Designing a minibinder against a bacterial pyruvate kinase C-terminal domain

This site sets greasy side chains among charged ones. Alanines, valines and leucines on a helix and a neighbouring strand lie beside arginines and an aspartate, with a loop alongside. A binder has to cover the nonpolar surface without leaving polar groups stranded. The target is a bacterial protein containing a pyruvate kinase C-terminal domain, and the binder has 69 residues. Every structure and binding effect here is computed, not measured.

Target sequence: MNRLIMAAESNGGPVIELRRGRSVTAQEAVSRAAVLLARDLGARAIAAHTTRGLTARFIAAGREPIPLLAFTPHSEIRSQLSLTWGCETFVVAETSDTDEMVRQVDHAMIAAGRGKIGDLVVIVAGMPAGRAGNSNTLRVHRLGEPVGQ

Starting binder: SDDRELTPDELPRFLGVDLTSPAIAPVVFNVVVRIAQEMSGELSEAEIRRYRREFARRNGVSEALLADQ

Predicted starting complex, target first:
């Protein structure tokens, strides 16, 4: 009996056990995808573009060996991520434009010596609650490549 | 919002990735399948073929590229 059947075990009287998929939040799915992609692609880093730090904290808790860099518009979130989670964090201008988020990551990584032109970075971006569109962006970006026109 | 729940069937359309090269598409596709399996258990061959078609369409790559991985 596979684990899915056991995990979905029904508690209702004499009924057939249900096969149940485990649902996840969009944030969980994107974060897990970012970790797996970074590992399989040999990425230089995972970049979490996160307003309130939740995405960065979720990835950091997984203790992945690949460097995790966080990008936030809020200095208090940077302090929290740096001090509590040991996550290198950059304060950047707030934006809802996914291409600008990628440019922020590209620029900061090269300027800080955290990657070189040609390196791959896996970028996870979440937007504030209530915004549609870019809230669960996953990008594989090669540092130094032009972004958007 | 970021907190909405996803079903396994939504993953190929949701987890589309801007690719720098078609050569990484098989790696990305394998990640989509692995996440779907974490969510719902082992996928049937028919489900994997459906995921492959949807992912290929979303990312502008051929299904043949994905089947060779």
């Amino acid at each position: 009996m596979n684990r899915l059947i056991m995990a979905a075990e029904s508690n209702g009287g004499p009924v057939i056990e249900l096969r149940r998929g485990r649902s996840v939040t969009a944030q969980e799915a994107v974060s897990r995808a970012a970790v797996l992609l970074a590992r399989d692609l040999g990425a230089r880093a995972i970049a979490a573009h996160t307003t309130r730090g939740l995405t960065a904290r979720f990835i950091a808790a997984g203790r992945e060996p690949i460097p995790l860099l966080a990008f936030t518009p809020h200095s208090e979130i940077r302090s929290q991520l740096s001090l509590t989670w040991g996550c290198e964090t950059f304060v950047v201008a707030e934006t809802s434009d996914t291409d600008e988020m990628v440019r922020q990551v590209d620029h900061a990584m090269i300027a800080a010596g955290r990657g070189k032109i040609g390196d791959l970075v896996v970028i996870v971006a979440g937007m504030p609650a209530g915004r549609a569109g870019n809230s669960n962006t996953l990008r594989v970006h090669r540092l130094g490549e032009p972004v958007g026109q | 919002s970021d907190d909405r729940e996803l079903t396994p069937d939504e993953l190929p359309r949701f987890l589309g990735v801007d690719l720098t090269s078609p050569a990484i598409a098989p790696v990305v596709f394998n990640v989509v399948v692995r996440i779907a399996q974490e969510m719902s258990g082992e996928l049937s061959e028919a489900e994997i073929r459906r995921y492959r078609r949807e992912f290929a369409r979303r990312n502008g790559v051929s299904e043949a590229l994905l089947a060779d991985q």

Mutations are always in the binder. Each mutant is built from, and compared with, the best design so far, called the template.

1. If Ser1 goes to Gly, Asp2 to Asn and Ile24 to Asn, binding is likely to be poorer. Asn2 finds target Leu54, but position 24, which lay against target Leu41 and Val140, keeps only Leu41. A polar amide probably suits that greasy patch less well, though the three effects cannot be separated.

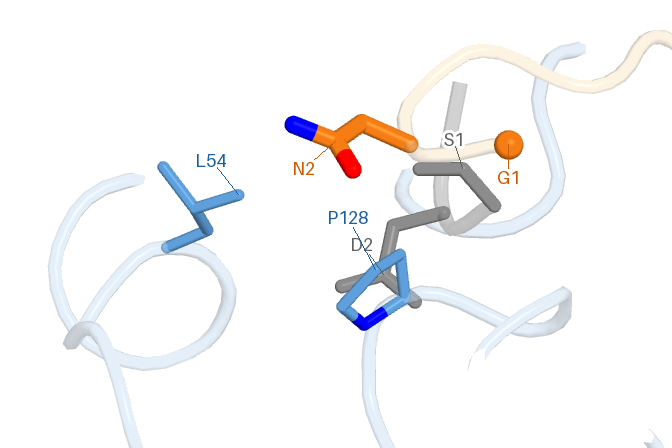
Ser1 to Gly and Asp2 to Asn near target Leu54 and Pro128, with the old binder overlaid on the new pose, old side chains gray, new ones orange and target residues blue. Each close-up shows one of several predicted models, with close polar atoms joined by dashes; the text counts only contacts that most of the models share.

2. My guess from the prediction is that Arg34 to His weakens binding. Arg34, on the binder's second helix, forms a salt bridge with target Asp40, despite the like charge of target Arg39 nearby. Histidine, shorter and mostly neutral, rests on target Leu36 instead. The lost bridge may contribute, as may contacts lost elsewhere.

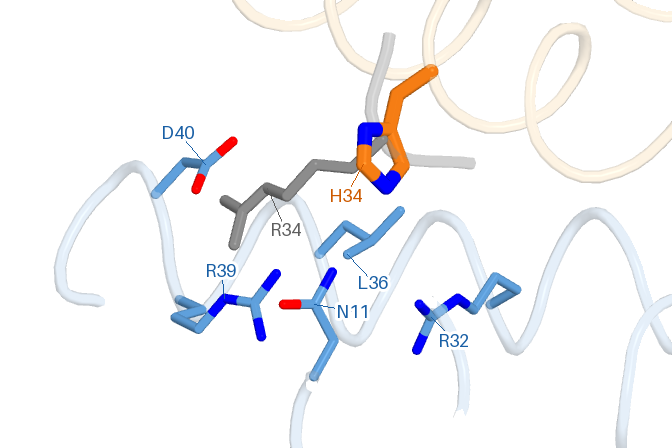
Arg34 to His, with target Arg32, Leu36, Arg39 and Asp40.

3. What happens to predicted binding with Leu11 to Tyr is that it drops sharply. Leu11, in the first helix, only grazes target Ala29, yet the mutant has no reliable placement. Perhaps the larger, more polar ring disturbs the binder's own packing.

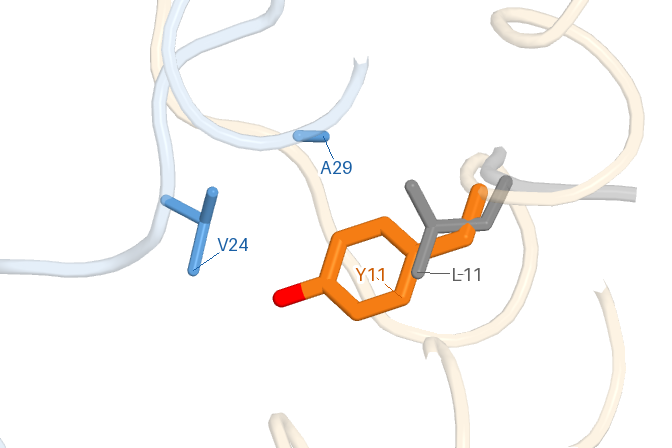
Leu11 to Tyr, with target Val24 and Ala29.

4. If Asp2 goes to Ser, Glu5 to Gln and Leu6 to Ile, binding is predicted to be better. Position 2 still has no lasting contact, and Gln5 keeps the hydrogen bond to target Ser23. Ile6, like leucine, pairs its backbone with target Val24 and covers target Ala26. The binder shifts, bringing its Phe14 onto target Ala29 while giving up some other contacts. No single mutation can claim the gain, and all three enter the template.

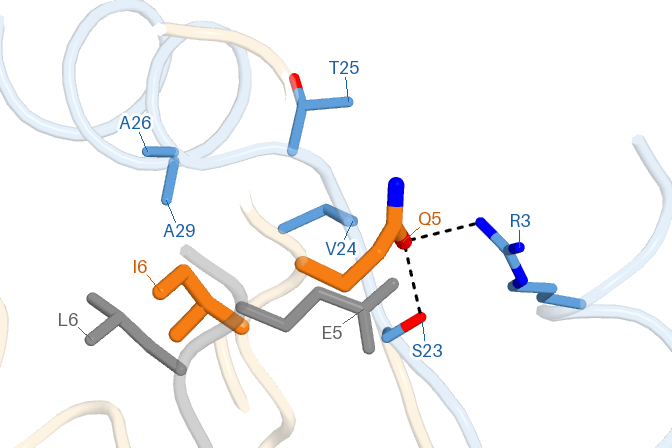
Leu6 to Ile and Glu5 to Gln, with target Ser23, Val24, Thr25 and Ala26.

5. I expect that Leu43 to Ser weakens binding. Neither side chain at this loop position holds on to the target, but the binder moves and its Phe14 leaves target Ala29. The effect is presumably indirect.

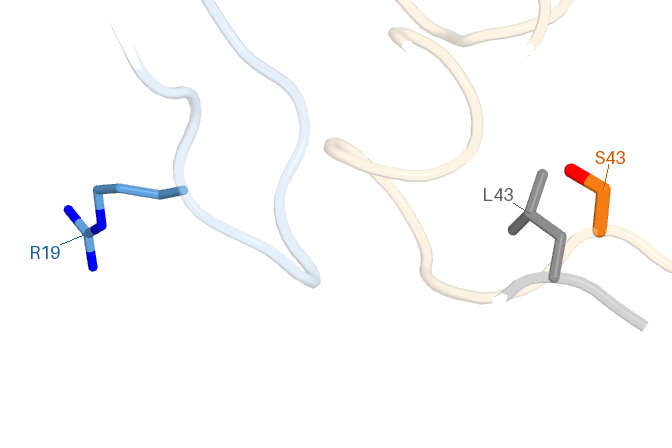
Leu43 to Ser, with target Arg19.

6. With Ser2 to Asn, Ser40 to Asp and Glu47 to Tyr, predicted binding goes down. Asn2 gains a backbone hydrogen bond to target Gln27, position 40 trades contact with target Arg19 for a salt bridge to target Arg22, and position 47 stays out of contact. Meanwhile binder Arg34 loses its bridge to target Asp40, and binder Phe14 leaves target Ala29. New bonds may not repay what a shifted pose gives up.

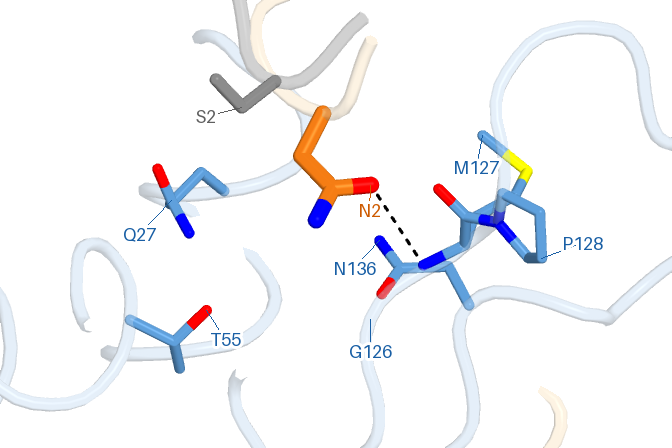
Ser2 to Asn, with target Gln27, Thr55, Pro128 and Asn136.

7. If Phe14 goes to Tyr, Met39 to Trp and Glu47 to Asn, binding is likely to be poorer. Phe14 covers target Ala26, Ala29 and Val30, whereas tyrosine keeps only Ala26. Position 39 moves from target Ser23 and Val24 to Val24 and Ala29, and Asn47 makes no stable contact. The larger side chains may compete for room, but none is tested alone.

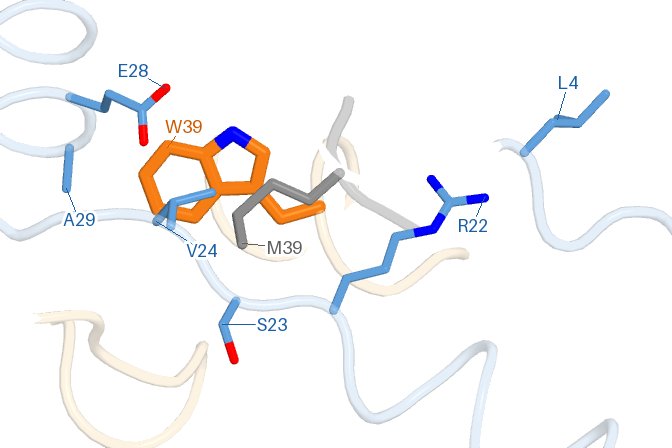
Met39 to Trp, with target Ser23, Val24 and Ala29.

8. My guess, on the modelling, is that Gly41 to Leu greatly weakens binding. Gly41, just past the second helix, brushes target Arg19. Leucine makes no lasting contact, and binder Phe14, Arg34 and Met39 each lose one. Glycine allows backbone angles that leucine resists, which this turn may need.

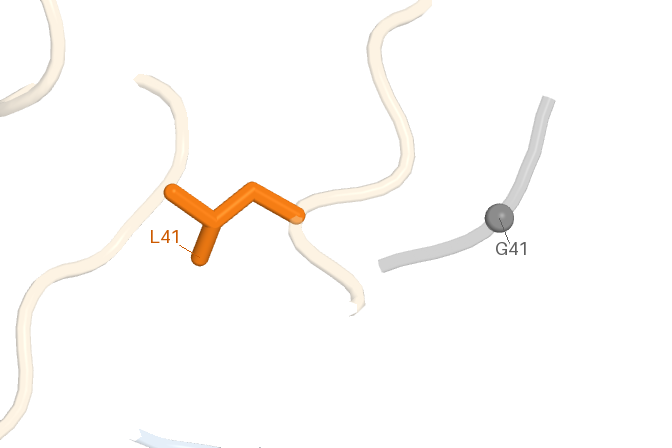
Gly41 to Leu, with the old binder overlaid on the new pose and no target residue close enough to draw.

9. What happens to computed binding with Glu47 to Ser is that it falls. Neither residue, on the third helix, steadily touches the target. Binder Phe14 loses target Ala29 and binder Arg34 nears target Arg39, but the contacts do not explain why.

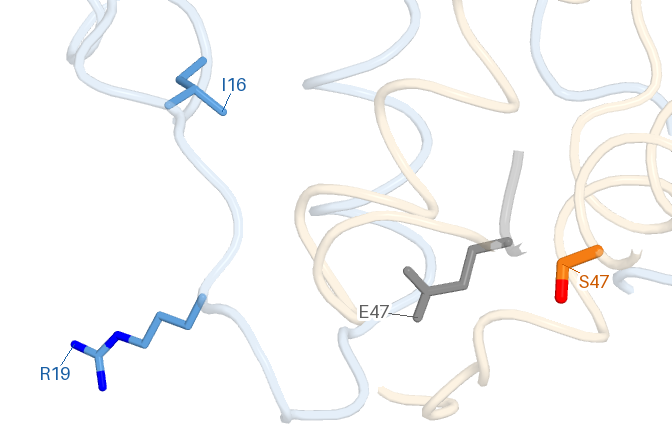
Glu47 to Ser, with target Ile16 and Arg19.

10. If Val17 goes to Trp, Asp18 to Tyr and Met39 to Glu, binding is expected to be far poorer. The mutant cannot be placed with confidence. In the template, Val17 lies against target Leu138, Asp18 bonds to that residue's backbone and forms a salt bridge with target Arg139, and Met39 covers target Ser23 and Val24. Added bulk, a lost charge pair or a charge beside valine could each be responsible.

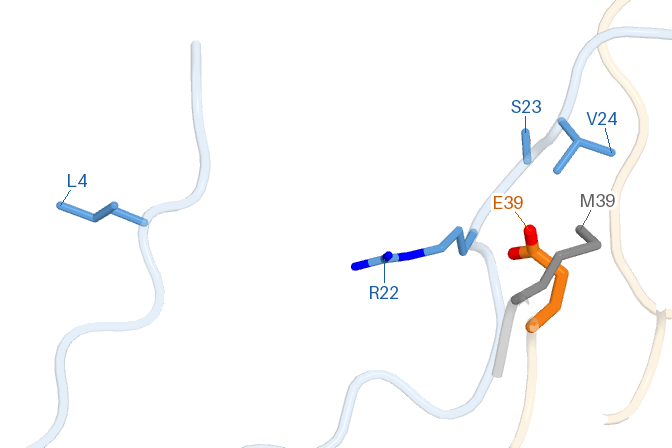
Met39 to Glu, with target Arg22, Ser23 and Val24.

11. My reading of the prediction is that Phe14 to Leu leaves binding about unchanged. Leucine lets go of target Ala29 but still covers target Ala26 and Val30. Nonpolar bulk seems to matter here more than an aromatic ring. The template keeps Phe14.

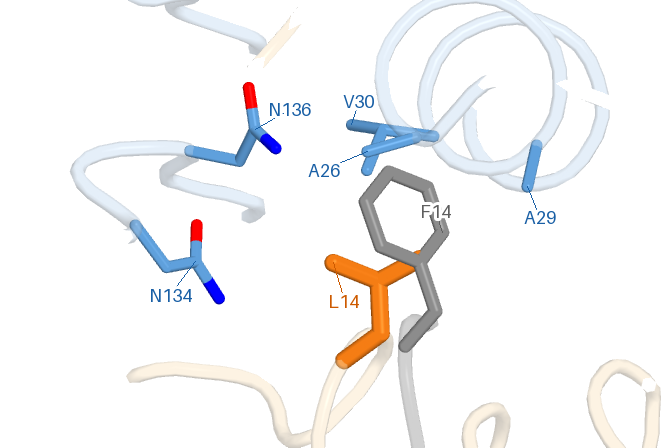
Phe14 to Leu, with target Ala26, Ala29 and Val30.

12. With Ile6 to Thr, Gly16 to Ala and Glu38 to Arg, predicted binding goes down steeply. No dependable pose emerges. Threonine brings a hydroxyl to the position covering target Ala26, alanine restricts a loop glycine with no stable target contact, and arginine replaces the salt-bridge partner of target Arg32 with a like charge. Any of these could hurt.

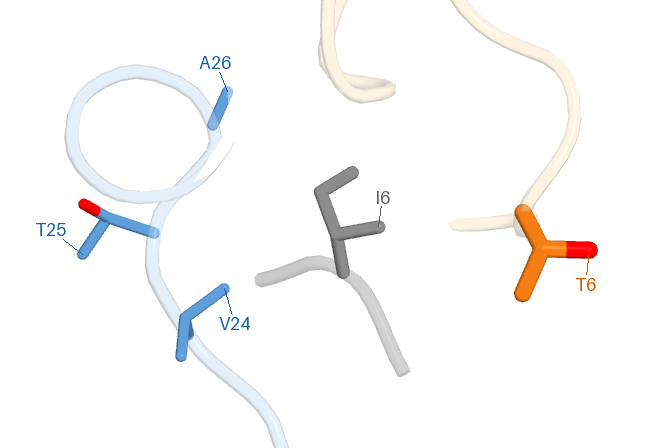
Ile6 to Thr, overlaid on the template's pose, with target Val24, Thr25 and Ala26.

13. If Pro8 goes to Gln, Val17 to Tyr and Arg34 to Asn, binding is likely to be much poorer. The placement is too uncertain to read new contacts. In the template, Pro8 touches target Arg20, Val17 touches target Leu138, and Arg34 reaches target Leu36 and Asp40. Both mutants with an aromatic residue at 17 fare badly, suggesting limited room, but both carry other mutations.

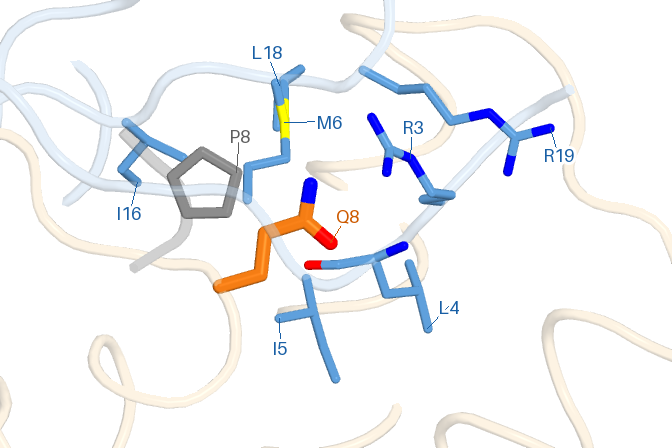
Pro8 to Gln, with target Arg3, Leu4, Leu18 and Arg19.

14. I expect that Ile6 to Phe weakens binding. The backbone hydrogen bond to target Val24 and the contact with target Ala26 both survive, so the contacts give no clear reason. A flat ring may fit less snugly than a branched aliphatic chain.

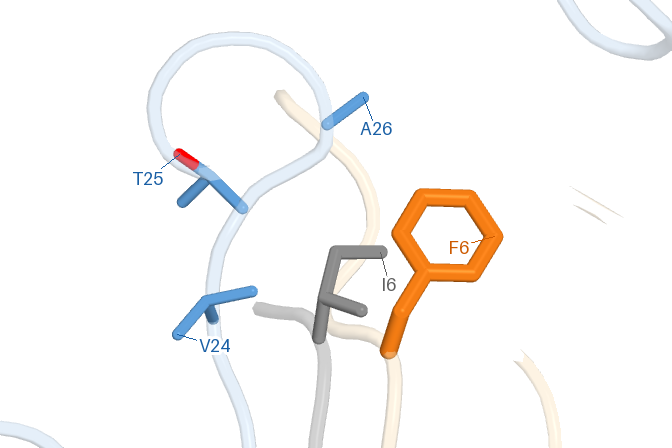
Ile6 to Phe, with target Val24, Thr25 and Ala26.

15. What happens to modelled binding with Ile6 to Ser is that it falls a long way. The binder no longer docks convincingly. Serine could still offer its backbone to target Val24, but has little carbon to cover target Ala26. Together with the threonine and phenylalanine mutants, this suggests that position 6 needs a medium-sized nonpolar side chain.

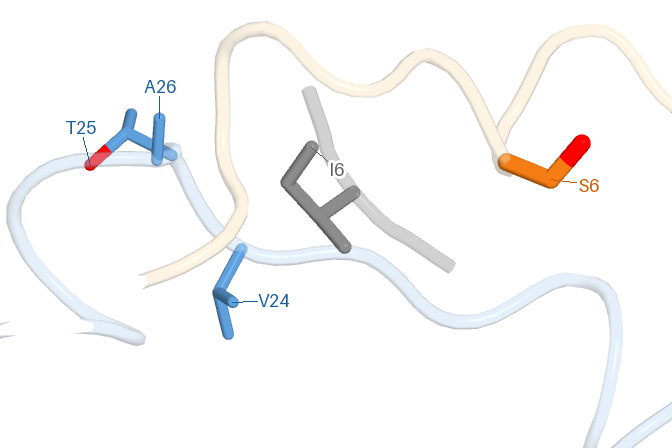
Ile6 to Ser, overlaid on the template's pose, with target Val24, Thr25 and Ala26.

16. If Leu19 goes to Gln, binding is predicted to be better. This loop leucine has no lasting target contact, whereas glutamine lies against target Arg139 and hydrogen-bonds to it. An amide can accept a hydrogen bond from arginine, which plausibly explains the gain. As the pose adjusts, binder Val17 also reaches target Arg139, and binder Val27 reaches target Leu37. Gln19 joins the template.

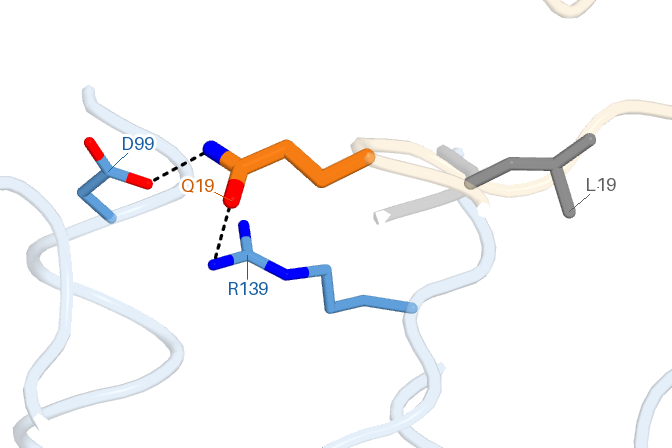
Leu19 to Gln, with target Asp99 and Arg139.

17. My guess from the modelling is that Leu11 to Glu severely weakens binding. Position 11 goes from grazing target Ala29 to grazing target Leu18. The binder forms new backbone bonds to target Ile16 and Leu18, but its residues 4 to 6 lose their hydrogen bonds to target Ala26, Ser23 and Val24. Since tyrosine also fares badly, Leu11 may support the shape that presents this segment.

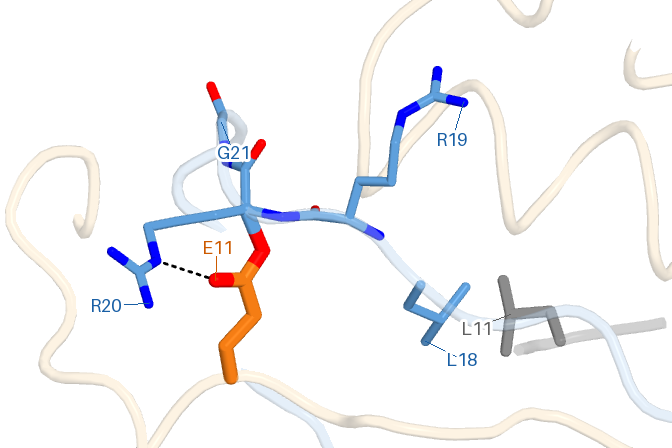
Leu11 to Glu, with the old binder overlaid on the new pose, beside target Leu18, Arg19 and Arg20.

The best design is mutant 16, carrying Asp2 to Ser, Glu5 to Gln, Leu6 to Ile and Leu19 to Gln. It is predicted to bind far better than the starting binder, with a confidently modelled interface.

Final binder: SSDRQITPDELPRFLGVDQTSPAIAPVVFNVVVRIAQEMSGELSEAEIRRYRREFARRNGVSEALLADQ

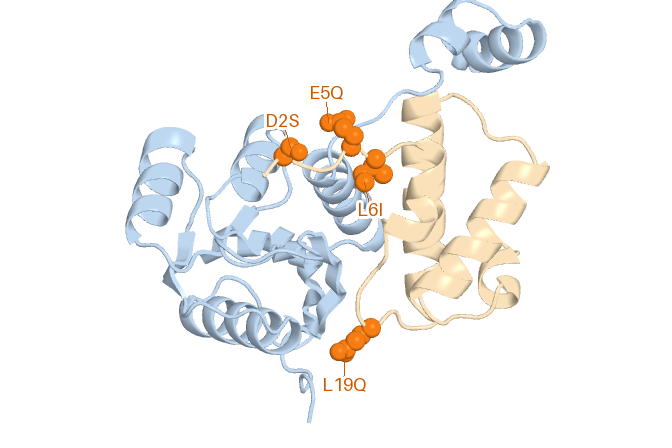
The final complex, with the target pale blue, the binder pale orange and side chains that differ from the start as orange spheres.

The predictions favor a binder that pairs backbone with the target at two places and fills the space between with nonpolar side chains. At one, binder Arg4 and Ile6 bond to target Ala26 and Val24, with Gln5 reaching target Ser23 and a branched aliphatic residue preferred at 6. At the other, binder Asp18 bonds to target Leu138, while target Arg139 takes an acid at 18 and an amide at 19, beside a compact Val17.

Between them, Phe or Leu suits position 14, and binder Leu15, Ile24, Val27, Val28, Val31 and Ile35 cover the target's helix, although most are never varied. Binder Glu38 pairs with target Arg32. Arginine is preferred to histidine at 34, even though its bridge to target Asp40 is absent from the final model.

The predictions argue against small polar or aromatic residues at 6 and, less certainly, against aromatic bulk at 17. They also favor keeping Leu11, Gly41, Leu43 and Glu47, which hardly touch the target yet are costly to replace in these mutants.